Side-chain swaps in a minibinder against a hydrogenase maturation protease

The target was the hydrogenase maturation protease from Thioalkalivibrio.

Target sequence: MSRALVIGIGNPWRGDDGVGAAVVQVLAGTPGIQVAKCGGEPAELMQCWAGFDRVILVDAVVTGGTPGAILRLTVDQPLPSTPRHSSHGLGLAEAVELARALGELPPGLVIYGIEPQSTDDGTSLSPAVADAVTTVARAICEELDICRRGAEAQREK

Starting minibinder sequence: PIPREERLGRKMRALLDYSLERGIRNYGLSEAEAEEIIREFDREDENEAIQIAYYYYKRFLAQ

In silico complex, binder last:
Amino acid sequence: MSRALVIGIGNPWRGDDGVGAAVVQVLAGTPGIQVAKCGGEPAELMQCWAGFDRVILVDAVVTGGTPGAILRLTVDQPLPSTPRHSSHGLGLAEAVELARALGELPPGLVIYGIEPQSTDDGTSLSPAVADAVTTVARAICEELDICRRGAEAQREK
Amino acid sequence: PIPREERLGRKMRALLDYSLERGIRNYGLSEAEAEEIIREFDREDENEAIQIAYYYYKRFLAQ
């Protein structure tokens, strides 16, 4: 049985930095998908993904691209910046680097990055980022080959 | 078997130890300074301890 985990990363109180949480909220309750939310710090991420063979992270990423743009990344390439500042200064890129050094990296790790427009205080996503939520959620289901077989049938009831 | 959180903590400490050994050998870190860093690592909460380990890993090991 496949153990797939989708982690929404970021702070839902900081505008578009809540995009990961929004994606996992859409996926919540989908048979075959386990969801989690994470602030992005290394220990939290490594504890969260421990034991899963297939992990998809969803996070805001800053590349200078168009707001709402979607990137699918693997960990064999440099990871873009995120808009978060923690008091400790370590985020997603550092968590991946540490996990690799420690032998704790999931074998099937993929990152869906969404370009933010604004991460000012607030719980609302900008329109372009909000549109990306449904697109990414569908892409994840297709990549996992899960939602269309079971979830649609159950939701019609 | 050892819980994953306990095993991760041991791995983070081992990474710090190896980084500091490299610091002593190659970067002029004193043994007294290394001991002080280890004491700080051992006293801090998990997030601060990880910051310490990552900082010295980057300085002395991930070259």
């Amino acid at each position: 049985m496949s153990r797939a985990l989708v982690i929404g990363i970021g702070n839902p109180w900081r505008g578009d930095d809540g995009v990961g949480a929004a994606v996992v909220q859409v996926l919540a309750g989908t048979p075959g998908i386990q969801v989690a939310k994470c602030g992005g710090e290394p220990a939290e991420l490594m504890q969260c993904w421990a034991g899963f063979d297939r992990v998809i992270l969803v996070d805001a990423v800053v590349t200078g691209g168009t707001p709402g743009a979607i990137l699918r990344l693997t960990v064999d390439q440099p990871l873009p910046s995120t808009p978060r500042h923690s008091s400790h200064g370590l985020g997603l890129a550092e968590a991946v680097e540490l996990a690799r050094a420690l032998g704790e990296l999931p074998p099937g790790l993929v990152i869906y990055g969404i370009e933010p427009q604004s991460t000012d205080d607030g719980t609302s996503l900008s329109p372009a980022v909000a549109d990306a939520v449904t697109t990414v959620a569908r892409a994840i289901c297709e990549e996992l080959d899960i939602c269309r077989r079971g979830a649609e049938a159950q939701r019609e009831k | 078997p050892i819980p994953r959180e306990e095993r991760l903590g041991r791995k983070m400490r081992a990474l710090l130890d190896y980084s500091l050994e490299r610091g002593i050998r190659n970067y002029g870190l004193s043994e007294a300074e290394a001991e002080e860093i280890i004491r700080e690592f051992d006293r801090e909460d998990e997030n601060e301890a990880i910051q310490i380990a990552y900082y010295y890993y980057k300085r002395f090991l991930a070259q």

Every structure and every effect on binding described here was computed rather than measured.

The first variant carried L8→K in helix 1 of the binder, where the leucine rested against target M46. Predicted binding was weaker, and the starting design remained the parent sequence. The variant could not be placed reliably on the target, so its contacts were unknown. A charged lysine was probably a poor substitute for a hydrophobic side chain beside methionine.

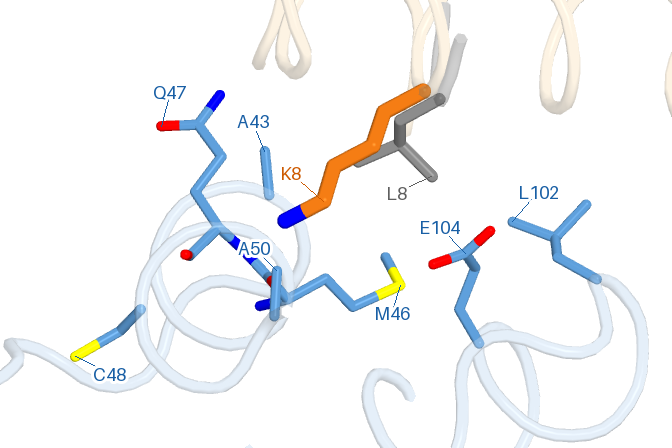
L8→K is overlaid on the parent pose near target M46, Q47, L102 and E104, with the old side chain in gray, the new one in orange and target residues in blue. Each close-up shows one of several predicted models, with close polar atoms joined by dashes; some don't hold up in repeat predictions, and the text doesn't count them.

The swap R7→E reversed the charge of a helix 1 residue that formed a salt bridge with target E104. Predicted binding was essentially unchanged, and the swap was not kept. The glutamate lay near the like charge of E104, and hydrogen bonds from binder K11 to the target L102 backbone and from binder Q51 to target H88 disappeared. These polar contacts appeared to be dispensable.

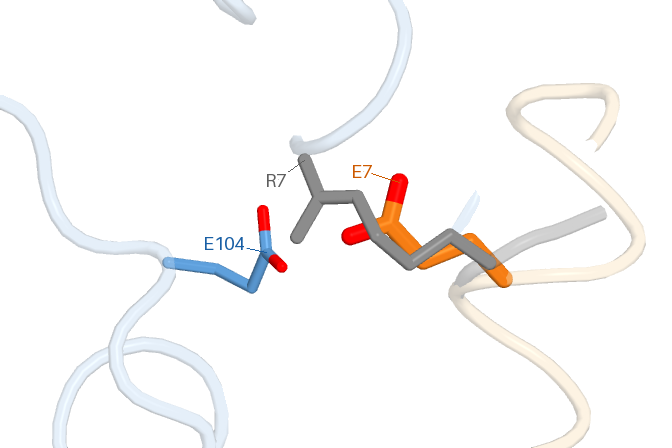
R7→E is shown beside target E104.

In helix 3, Y54→E replaced a tyrosine that lay against target L90, E94, E97 and L98 and hydrogen-bonded to E97. This variant underperformed the parent sequence in silico and was set aside. No dependable binding geometry emerged. The swap likely removed a useful aromatic cover from the target leucines while bringing negative charge close to the glutamates.

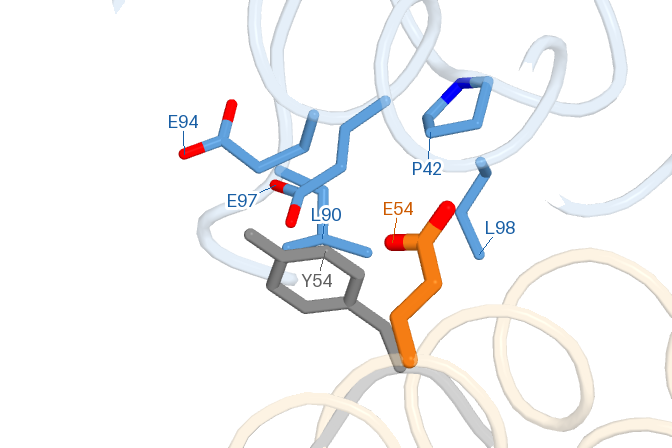
Y54→E is overlaid on the parent pose among target L90, E94, E97 and L98.

One helical turn further along, Y57→E altered a tyrosine in contact with target E97 and A101. The variant was predicted to bind worse, so the tyrosine stayed. Its position on the target was uncertain, but loss of ring packing and repulsion from E97 were plausible causes.

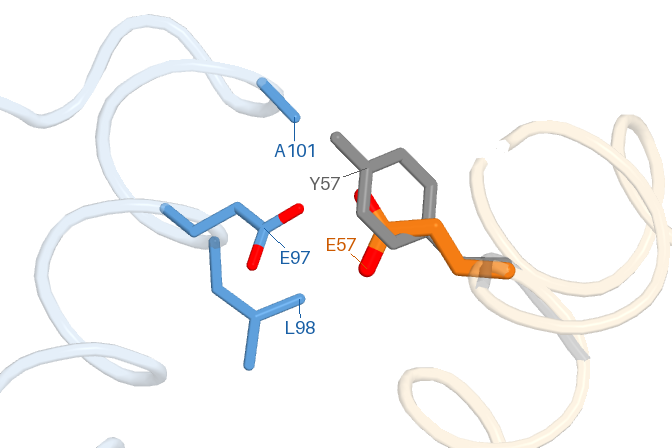
Y57→E is overlaid on the parent pose near target E97, L98 and A101.

The swap D42→Y fell in helix 2, at an aspartate with no consistent contact with the target. It was inferior by the score and was dropped. The complex could not be modelled with confidence, and the interface contacts offered no explanation. An indirect effect on the binder's own fold was possible.

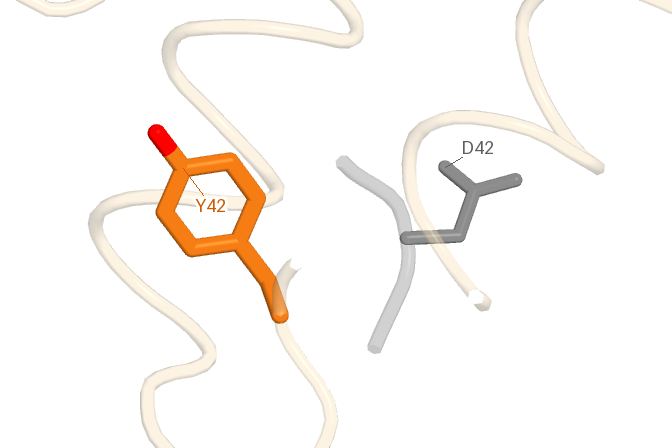
D42→Y is overlaid on the parent pose, with no target residue near enough to be drawn.

The variant I50→M changed a helix 3 isoleucine that touched target A43. It performed on a par with the parent sequence in silico and was not adopted. Methionine reached target P42, A43, M46 and L98, and binder L8 gained contact with target E104, while binder Q51 lost its hydrogen bond to target H88. The wider packing brought no net predicted benefit.

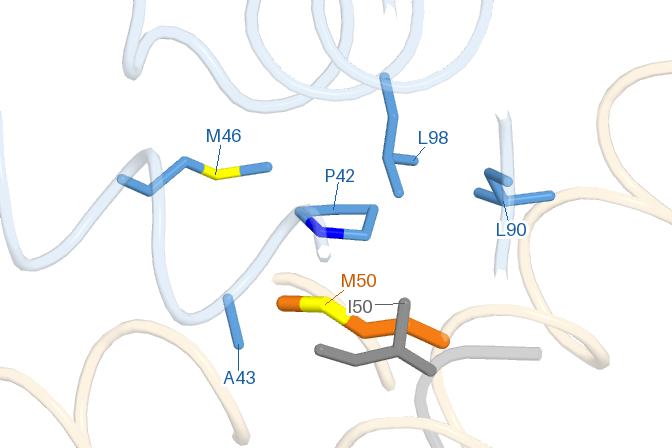
I50→M is shown with target P42, A43, M46 and L98.

At the neighboring position, Q51→Y replaced a glutamine that hydrogen-bonded to target H88 and lay against H88 and L90. Predicted binding was stronger, and this variant became the parent sequence. The tyrosine contacted target P42, H88 and L90 and hydrogen-bonded to E41 and S86. Binder L8 gained contact with target E104, and binder I50 with target M46 and L98. Binder K11 lost its hydrogen bond to the target L102 backbone, and binder E46 its packing against target A43. The longer side chain may have fitted the target loop better, although the shifts elsewhere left the cause uncertain.

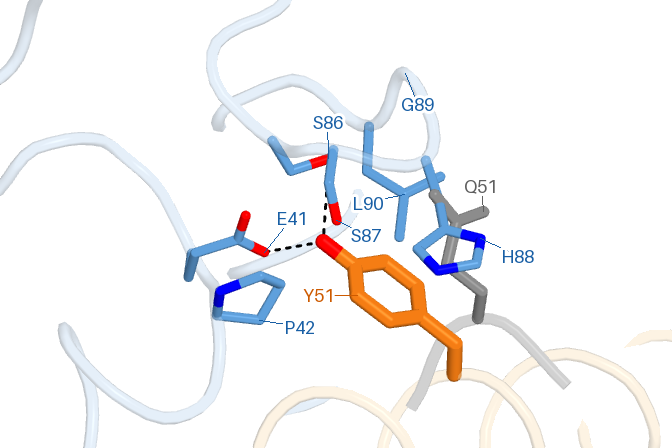
Q51→Y is shown with target E41, P42, S86, H88 and L90.

Near the start of helix 1, R4→V replaced an arginine that contacted target Q47 and A50 and hydrogen-bonded to the Q47 backbone. The variant outperformed the parent sequence in silico, and V4 was carried forward with Y51. Valine kept the packing against Q47 and A50 without the hydrogen bond. Binder K11 regained its bond to the target L102 backbone, while contacts of binder L8 with target A43 and of binder I50 with target M46 were lost. A compact nonpolar residue probably suited this patch better than a long, charged one.

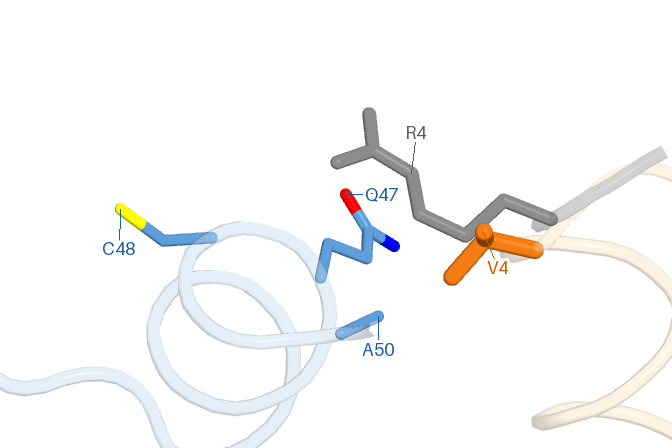
R4→V is shown with target Q47, C48 and A50.

The swap Y51→K revisited the helix 3 tyrosine, which in the current parent sequence lay against target H88 and L90 but no longer showed its hydrogen bonds. Predicted binding stayed about the same, and tyrosine was retained. Lysine touched only L90. Neither the ring nor its hydroxyl therefore seemed essential, perhaps because the aliphatic stem of lysine could supply similar packing.

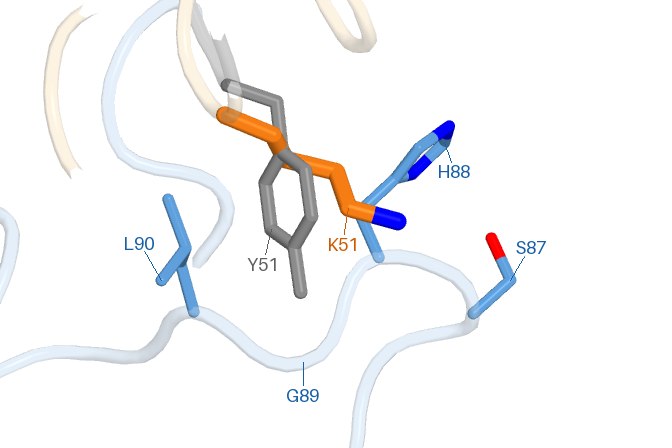
Y51→K is shown beside target S87, H88, G89 and L90.

With V4→I, the binder valine resting on target Q47 and A50 was enlarged slightly. The two sequences were comparable by the score, and valine remained. Isoleucine contacted the same target residues, suggesting that its extra carbon added little useful packing.

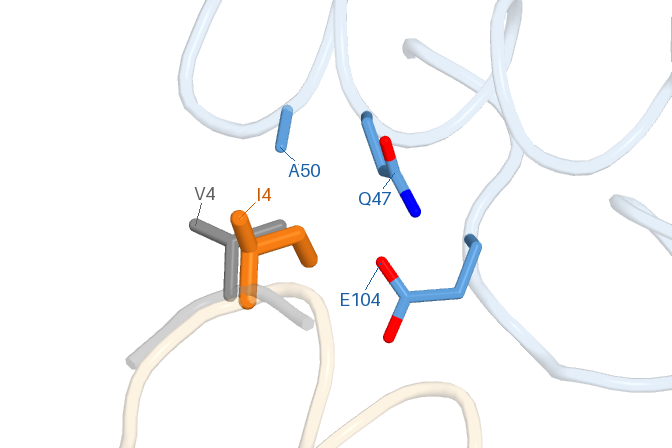
V4→I is shown with target Q47, A50 and E104.

The swap Y57→E was then made in the parent sequence containing V4 and Y51, where the tyrosine still lay against target E97 and A101. Predicted binding was much weaker, and the variant was discarded. Again, no reliable placement was obtained. The penalty in both backgrounds supported the inference that an acid beside target E97 could not stand in for the ring.

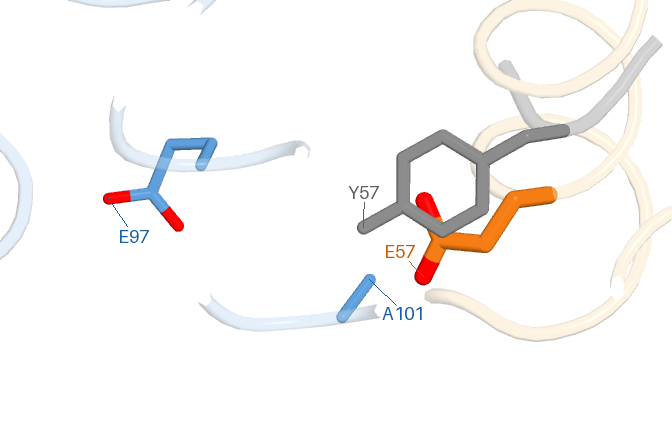
Y57→E is shown with target E97 and A101.

In the binder's C-terminal loop, A62→R replaced an alanine that only grazed target E97. The variant underperformed in silico and was not kept. The arginine packed against E97 and formed a salt bridge with it, but binder K58 lost its own bridge to that glutamate. The basic residues may have competed for one partner, with a flexible terminal contact displacing a better-positioned helical one.

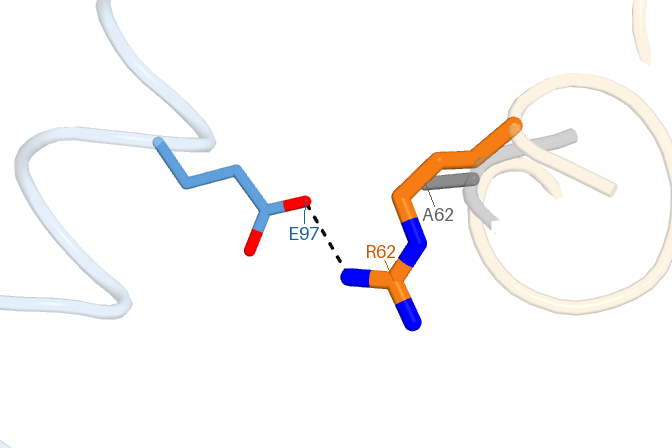
A62→R is shown beside target E97.

Back in helix 1, E5→H changed a glutamate that leaned on target Q47. The variant was predicted to bind about as well as the parent sequence, which was retained. Histidine made only marginal contact with Q47, so close packing from this position probably contributed little.

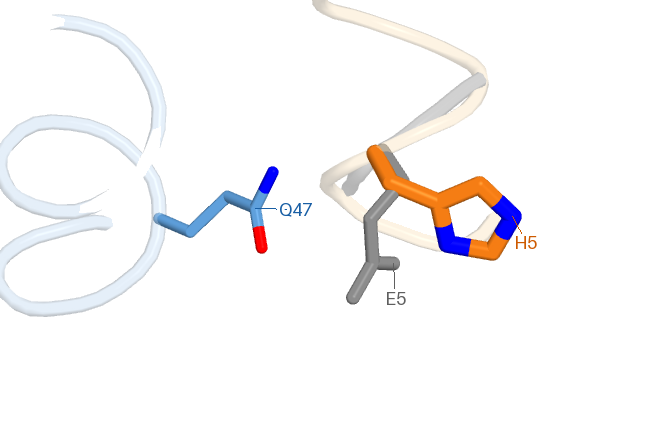
E5→H is shown beside target Q47.

The swap K58→H replaced the helix 3 lysine that packed against target E97 and formed a salt bridge with it. The result was inferior by the score, and lysine stayed. Histidine scarcely reached E97. Being shorter and mostly uncharged at neutral pH, it presumably could not sustain the ion pair, whose loss had also accompanied A62→R.

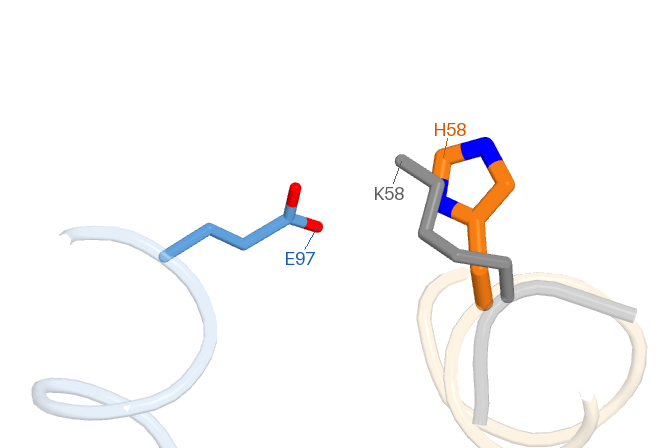
K58→H is shown beside target E97.

The variant I50→A shortened the helix 3 isoleucine that rested on target A43. It was predicted to bind far better and became the parent sequence. The alanine only brushed target A43 and L98. Binder N47 gained contact with target E41, while binder K11 stopped packing against target L102. These small changes did not explain the size of the gain. Alanine favors helices, and removing isoleucine may have let helix 3 settle more comfortably, although methionine had brought no gain in the starting background.

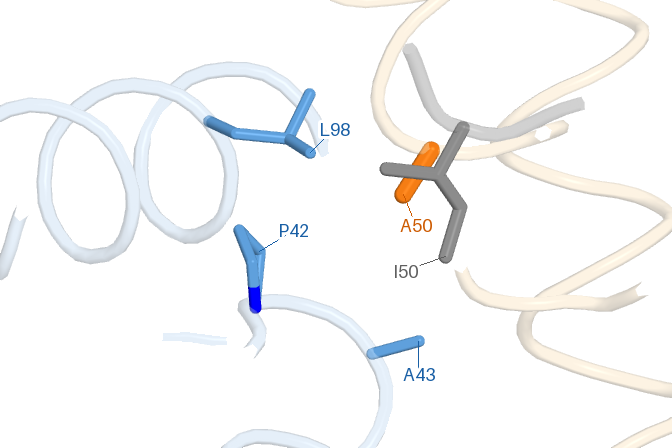
I50→A is shown with target P42, A43 and L98.

In helix 1, L8→T replaced a leucine that now contacted target M46, Q47 and E104. Predicted binding weakened, and leucine was kept. Threonine retained only the contact with M46. Together with the lysine variant, this suggested that the site needed a sizeable nonpolar side chain.

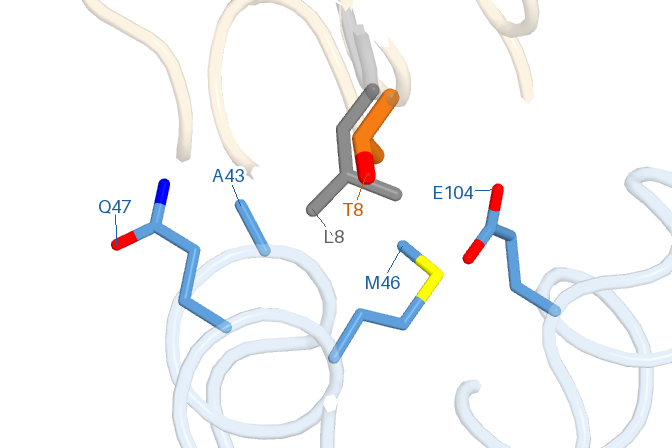
L8→T is shown with target A43, M46, Q47 and E104.

The swap A50→W put a bulky ring in place of the binder alanine that lightly touched target A43 and L98. The variant was about level with the parent sequence in silico, and alanine was retained. Tryptophan lay against target P42, A43 and M46, and binder K11 and M12 gained packing with target L102 and L98, respectively. In exchange, binder V4, E48 and Y54 lost packing with target Q47, H88 and E97, respectively. Gains and losses may have cancelled, and the tolerance of so large a residue argued against small size alone as the reason for alanine's advantage.

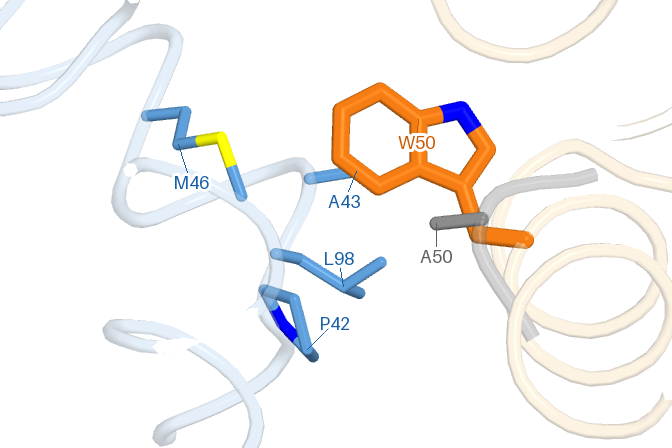
Binder A50→W is shown with target P42, A43, M46 and L98.

The best design overall carried R4→V/I50→A/Q51→Y. It was predicted to bind far better than the starting design, and its interface was modelled with confidence.

Final sequence: PIPVEERLGRKMRALLDYSLERGIRNYGLSEAEAEEIIREFDREDENEAAYIAYYYYKRFLAQ

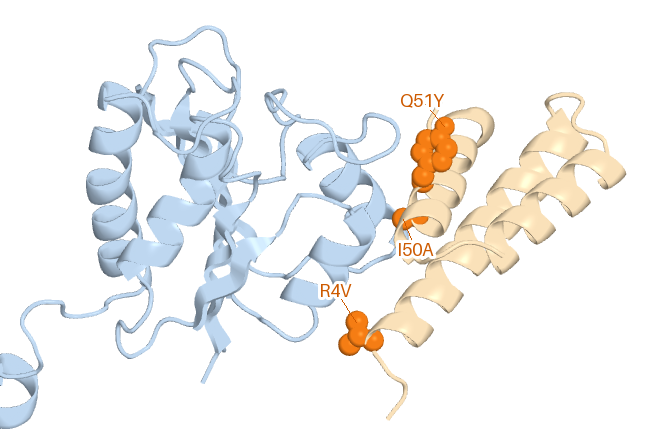
The final complex is shown with the target in pale blue, the binder in pale orange and the side chains that differ from the start as orange spheres.

Taken together, the predictions favored a binder that used helices 1 and 3 to cover target M46, L90, L98 and L102 while accommodating the nearby glutamates. On helix 1, they favored leucine over lysine or threonine at position 8, and valine or isoleucine at position 4 against target Q47 and A50. Binder K11, M12 and L15 also contacted target L102, but were never varied. Positions 5 and 7 tolerated the swaps tried, even a charge reversal beside target E104.

On helix 3, the predictions favored tyrosines at positions 54 and 57 and a lysine at position 58 paired with target E97. Position 51 did better with tyrosine than glutamine against the target loop containing L90, and lysine served about as well as tyrosine. At position 50, alanine was strongly preferred to isoleucine and tryptophan matched it, so neither size nor extent of contact was a dependable guide. The changes to avoid, by these predictions, were glutamate at position 54 or 57, a charged or small polar residue at position 8, tyrosine at position 42 away from the interface, and swaps that removed or competed with the salt bridge between binder K58 and target E97.